# Fitting an antibody Fv to a DUF1330 protein

The starting design is an antibody Fv that sits across a mostly helical face of its target, a DUF1330 domain-containing protein from Chloroflexota. Every verdict on binding here comes from prediction, and the structures too are computed rather than measured.

Target: MATVKAWYYSPEYTKLREIRQSASTGNLIFAEGIDPEPVRDKEPEAGGYVIADIEITDMDTYATYRAGVPDTIAAHGGRFLVRGAEGEPTEGDWAPKRVVVIEFESLERAKAWYHSPEYSELKKIRQTASSGNVIFAAGI

Starting design: VH: EVQLQQPGPVLVKPGPSVKISCKASGFTFTKGYMHWVKQSHGKSLEWIGLVHPGNGGTYYNQQFKGKATLTVDTSSSTAYMDLNSLTSEDSAVYYCTRSGYLGLPFDVWGTGTTVTVSS VL: QIVLTQSPALMAASPGEKVTITCSVSSSDEIGLLHWYQQKSETSPKPWIYGTSKLASGVPVRFSGSGSGTSYSLTISSMEAEDAATYYCQQNDYHPVTFGGGTKLEIK

Numbering is sequential along each chain, not an antibody scheme, and binder residues are marked VH or VL. At the centre, VH Y33, VH L50 and VL H95 gather around target D71. To one side, VH H52 and VH Y101 meet target E118. To the other, VL D93 forms a salt bridge with target R66 and VL L33 rests against target A63.

## The helix from target A63 to A75

Problem: What is the net effect on binding when the starting design takes VL L33R?

Solution: A large predicted loss. The CDR-L1 leucine lies against target A63, whereas the arginine mutant cannot be placed reliably on the target. A long, charged side chain probably suits this small nonpolar patch poorly.

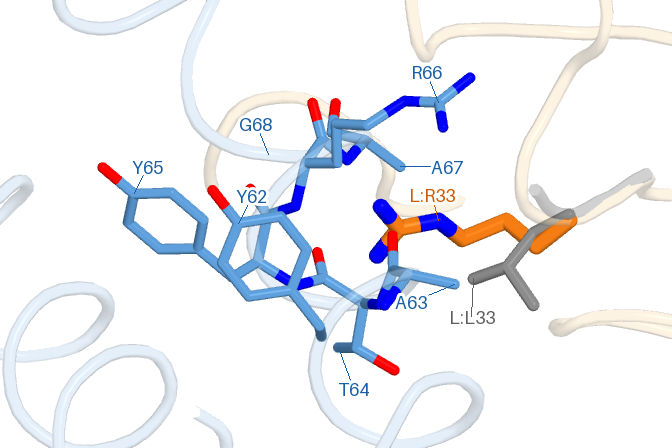
VL L33R is overlaid on the earlier pose near target A63 and A67, with the old side chain gray, the new one orange and the target blue. Only one of the repeated predictions is pictured each time, with dashes for its possible hydrogen bonds; only those that persist from model to model count as bonds in the text.

Problem: Which direction does binding move with VH S99R and VL N92H?

Solution: Upward, by prediction, and this mutant becomes the parent, the design on which further mutations build. The CDR-H3 serine only grazes target D71, while arginine forms a salt bridge with it and a hydrogen bond to the backbone of target A67. In CDR-L3, an asparagine that skims target A67 and P70 gives way to a histidine hydrogen-bonded to D71. Supplying that carboxylate with partners is the likely benefit, though neither mutation can be credited alone.

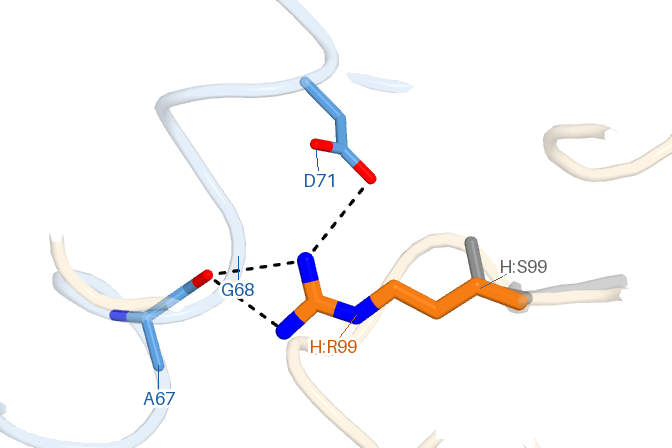
VH S99R is shown with target A67, G68 and D71.

Problem: Evaluate VH G57R with VL Y94L: better binder, worse binder, or equivalent?

Solution: A worse predicted binder. The CDR-H2 arginine reaches target A75 and H76, where glycine makes little contact, but it brings a positive charge near target R109. The CDR-L3 leucine trades tyrosine's hydrogen bond to target R66 for contact with target I34, F80 and R83. Either charge repulsion or the missing bond could outweigh the added packing.

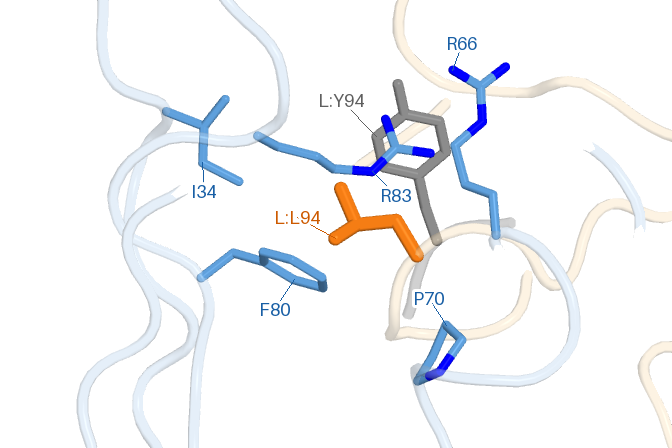
VL Y94L is shown among target I34, R66, F80 and R83.

Problem: What is the net effect of VL H95R on the parent?

Solution: A large loss in predicted binding. The CDR-L3 histidine lies against target P70 and hydrogen-bonds to target D71, and with arginine no dependable binding arrangement emerges. A nearby acid does not guarantee a salt bridge, and arginine may be unable to aim its charge usefully from here.

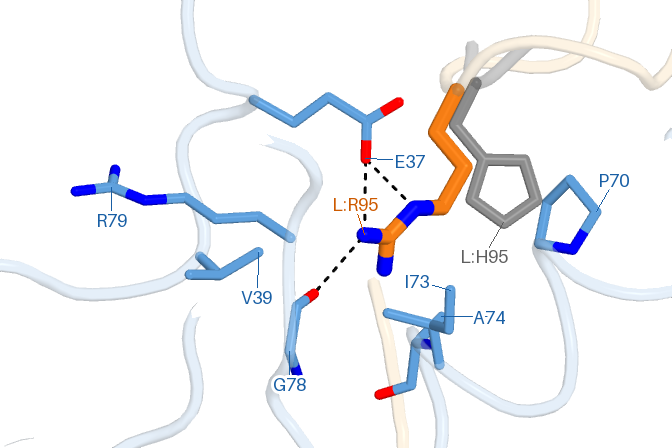
VL H95R is shown near target E37, V39, P70 and A74.

Problem: Which way does binding move with VL L33V?

Solution: Nowhere much; the prediction stays about flat, and the parent keeps leucine. Valine still touches target A63 but no longer reaches target A67. That extra reach appears dispensable, since a smaller nonpolar side chain serves about as well.

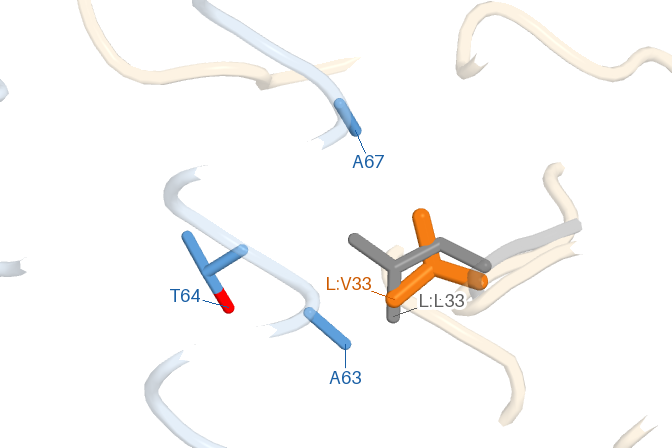
VL L33V is shown beside target A63, T64 and A67.

Problem: Is the mutant with VH L50N and VH G57L better, worse, or equivalent?

Solution: A far worse predicted binder. In the parent's CDR-H2, VH L50 sits against target D71 and VH G57 brushes target A75. The mutant has no trustworthy placement, so its contacts cannot explain the result. Lost nonpolar support and crowding at the former glycine are both plausible.

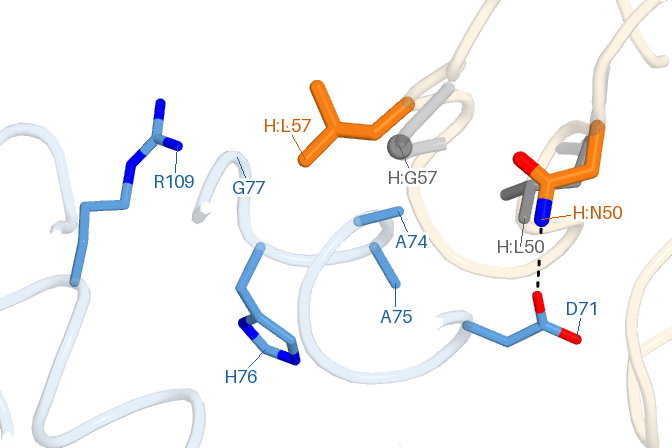
VH G57L and VH L50N are shown with target D71, A75, H76 and R109.

Problem: What is the net effect of combining VH Y33L and VL H95W?

Solution: A large computed loss. The CDR-H1 tyrosine spans target D71, T72 and E118, while the histidine meets target P70 and D71. With both replaced, the Fv finds no convincing fit. Removing one central ring while enlarging another may spoil the match in shape.

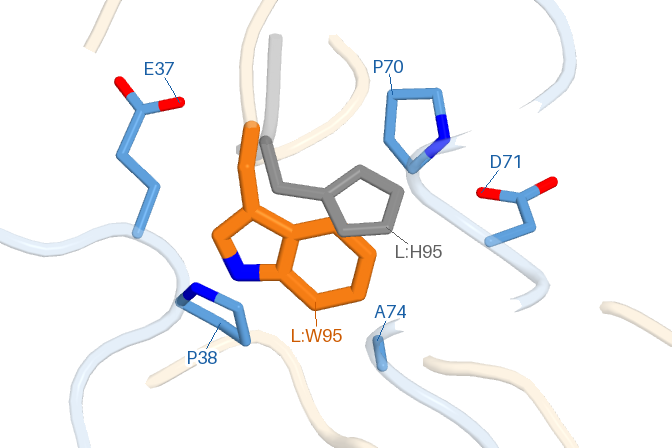
VL H95W is shown with target E37, P70, D71 and A74.

## The CDR3 loops and their neighbours

Problem: Which direction does binding move with VL D93G?

Solution: Downward, in the prediction. Glycine keeps the backbone hydrogen bond to target R83 but gives up aspartate's salt bridge with target R66 and its contact with target A67. This single mutation suggests that the acidic side chain matters, although glycine may also loosen CDR-L3.

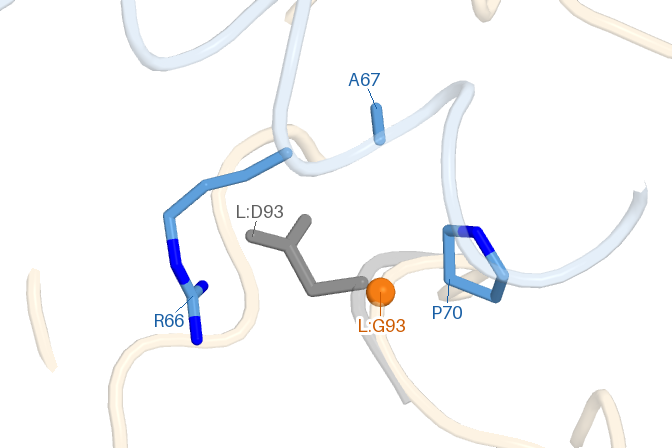
VL D93G is shown next to target R66, A67 and P70.

Problem: Evaluate VL I31L with VL H95L: better, worse, or equivalent?

Solution: A better predicted binder, and both mutations pass into the parent. VL position 31 only grazes target R66 before and after. At VL position 95, leucine stays against target P70 and drops the hydrogen bond to target D71. Leucine may suit the nonpolar proline ring while VH R99 satisfies the acid, but the contacts show no clear source for the gain.

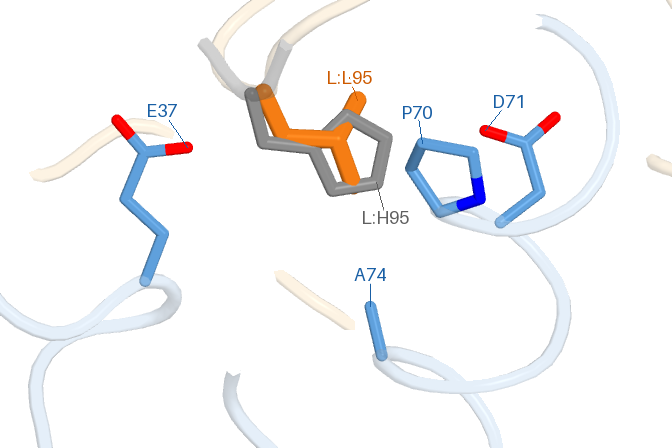
VL H95L is shown with target E37, P70, D71 and A74.

Problem: What is the net effect of VH N55S together with VH L102F?

Solution: Essentially no predicted effect, so neither is kept. Serine loses the asparagine's faint contacts with target H76 and E118. In CDR-H3, leucine touches target I125, and phenylalanine extends this to target E121 and L122. Either the wider contact adds little or the two mutations offset each other.

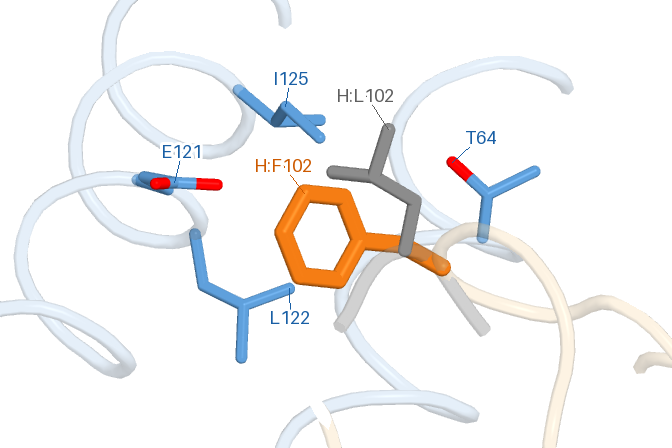
VH L102F is shown among target T64, E121, L122 and I125.

Problem: Which way does binding move with VH Y59N and VL D93E?

Solution: Downward, as modelled. The CDR-H2 tyrosine touches target P38 and A74, whereas asparagine reaches only A74. Glutamate preserves both the salt bridge with target R66 and the backbone bond to target R83, and adds contact with target A67. The missing aromatic ring is a plausible cause, but a cost from the longer acid cannot be excluded.

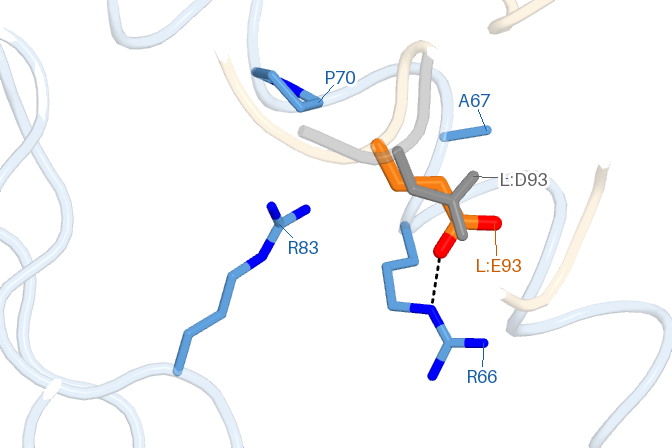
VL D93E is shown with target R66, A67, P70 and R83.

## CDR-L1 and the central loops

Problem: Does VL L34I give a better, worse, or equivalent binder?

Solution: A better predicted binder, and the new parent. Neither leucine nor isoleucine holds a lasting contact with the target, but their neighbours change. VL D29 gains a salt bridge with target R66, VL E30 meets target M59 and VL L31 reaches target I56, while VL Y94 loses its hydrogen bond to R66. The beta-branched isoleucine probably acts indirectly, adjusting how CDR-L1 lies.

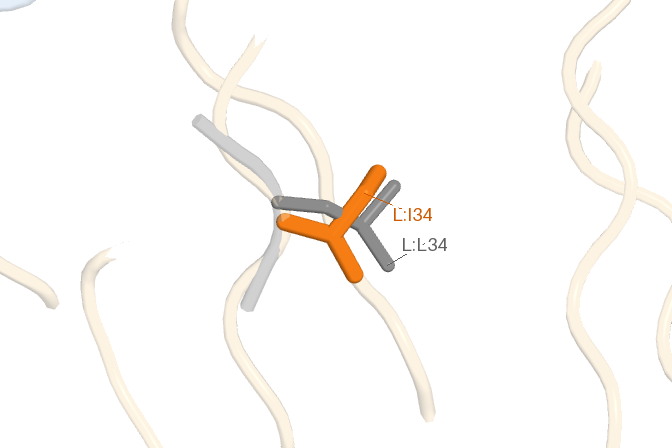
VL L34I is shown with no target residue near enough to draw.

Problem: What is the net effect when the parent takes VH G57R and VL L95M?

Solution: A large loss in predicted binding. Arginine again reaches target A75 and H76, and methionine spreads beyond target P70 to E37, D71 and A74. Elsewhere, packing is lost between VH H52 and target E118, VH Y59 and target P38, and VL E30 and target M59. The longer side chains may win local contact by unsettling the wider fit.

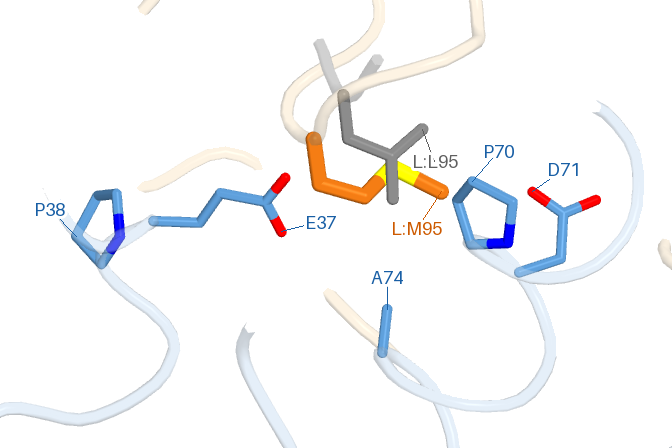
VL L95M is shown among target E37, P70, D71 and A74.

Problem: Which direction does binding move with VH R99L and VL L33I?

Solution: Steeply downward, by prediction. Leucine can form neither arginine's salt bridge with target D71 nor its hydrogen bond to the backbone of target A67. The VL isoleucine keeps the contact with target A63. Since valine is tolerated at that VL position, losing the arginine is the likelier cause, though it is not tested alone.

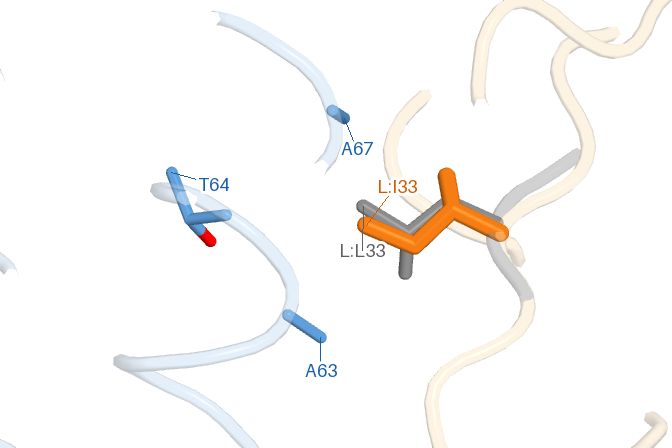
VL L33I is shown beside target A63, T64 and A67.

Problem: Evaluate VH G103V with VL E30W: better, worse, or equivalent?

Solution: A worse predicted binder. The CDR-H3 glycine forms a backbone-to-backbone hydrogen bond with target T64, and the glutamate rests on target M59. Neither replacement keeps a stable contact. VL D29 also loses its salt bridge, and VL L31 leaves target I56 and M59. Added bulk in either loop may prevent a close approach.

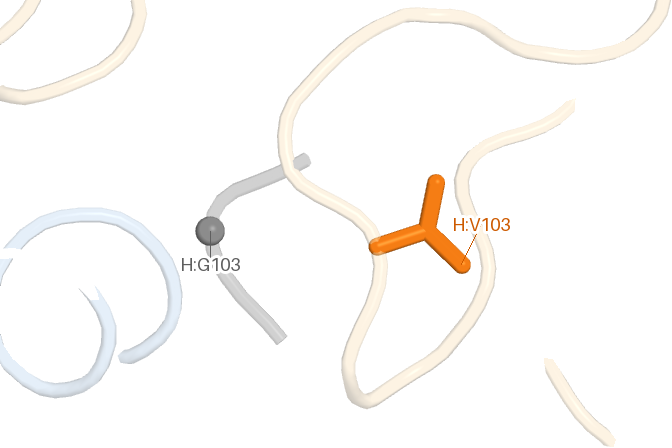
VH G103V is shown with the old binder overlaid on the new pose and no target residue near enough to draw.

Problem: What is the net effect of VH G103N with VL D93S?

Solution: A net loss in modelled binding. Asparagine loses glycine's backbone bond to target T64, as valine does. Serine retains the backbone bond to target R83 but has no charge to pair with target R66. Both losses echo earlier mutants, and either may contribute.

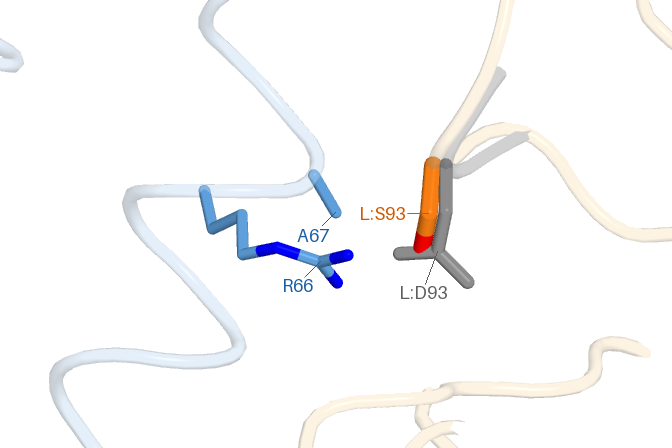
VL D93S is shown next to target R66 and A67.

Problem: Which way does binding move with VH Y101D and VL L31Q?

Solution: Far downward, in the prediction. The CDR-H3 tyrosine lies against target E118 and E121, while aspartate makes no lasting contact and is probably repelled by those acids. VL L31 by now nestles among target I56, M59, Y62, A63 and R66, a largely nonpolar patch that polar glutamine only skims. The pair appears to weaken both flanks at once.

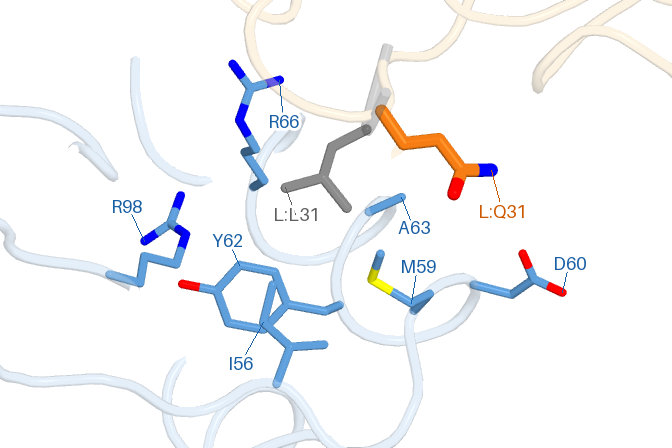
VL L31Q is shown among target I56, M59, Y62, A63 and R66.

## The whole interface

The best design carries VH S99R with VL I31L, L34I, N92H and H95L. It is predicted to bind far better than the starting design, and its interface is modelled with confidence.

Final design: VH: EVQLQQPGPVLVKPGPSVKISCKASGFTFTKGYMHWVKQSHGKSLEWIGLVHPGNGGTYYNQQFKGKATLTVDTSSSTAYMDLNSLTSEDSAVYYCTRRGYLGLPFDVWGTGTTVTVSS VL: QIVLTQSPALMAASPGEKVTITCSVSSSDELGLIHWYQQKSETSPKPWIYGTSKLASGVPVRFSGSGSGTSYSLTISSMEAEDAATYYCQQHDYLPVTFGGGTKLEIK

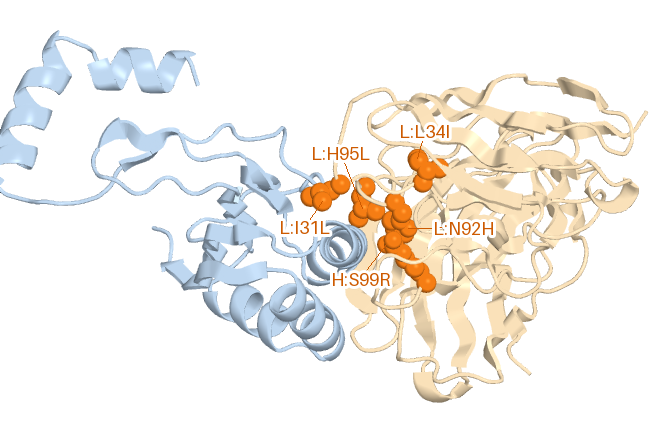
The final complex is shown with the target pale blue, the binder pale orange and the side chains that differ from the start as orange spheres.

The predictions favor a binder that gives two charged target residues suitable partners. Target D71 takes a salt bridge from VH R99 and hydrogen bonds from VH H35 and VL H92, with VH Y33 and VH L50 packed alongside. Target R66 takes two acids, VL D29 and VL D93.

Around these, the favored design places medium-sized nonpolar side chains: VL L31 at target I56 and M59, VL L95 at target P70, and leucine or valine at VL position 33 against target A63. VL I34 seems to support CDR-L1 from behind. VH Y59 and VH Y101 cover the edges with aromatic rings, and VH G103 brings its backbone up to target T64.

The predictions disfavor arginine at VL positions 33 and 95, and removal of the acid at VL position 93. Paired mutations also argue, less directly, against bulk at VH G57 or VH G103, losing VH R99, and facing target E118 and E121 with an acid. Extra contact alone does not reliably improve predicted binding, so preserve the central charge pairs and the close fit around them.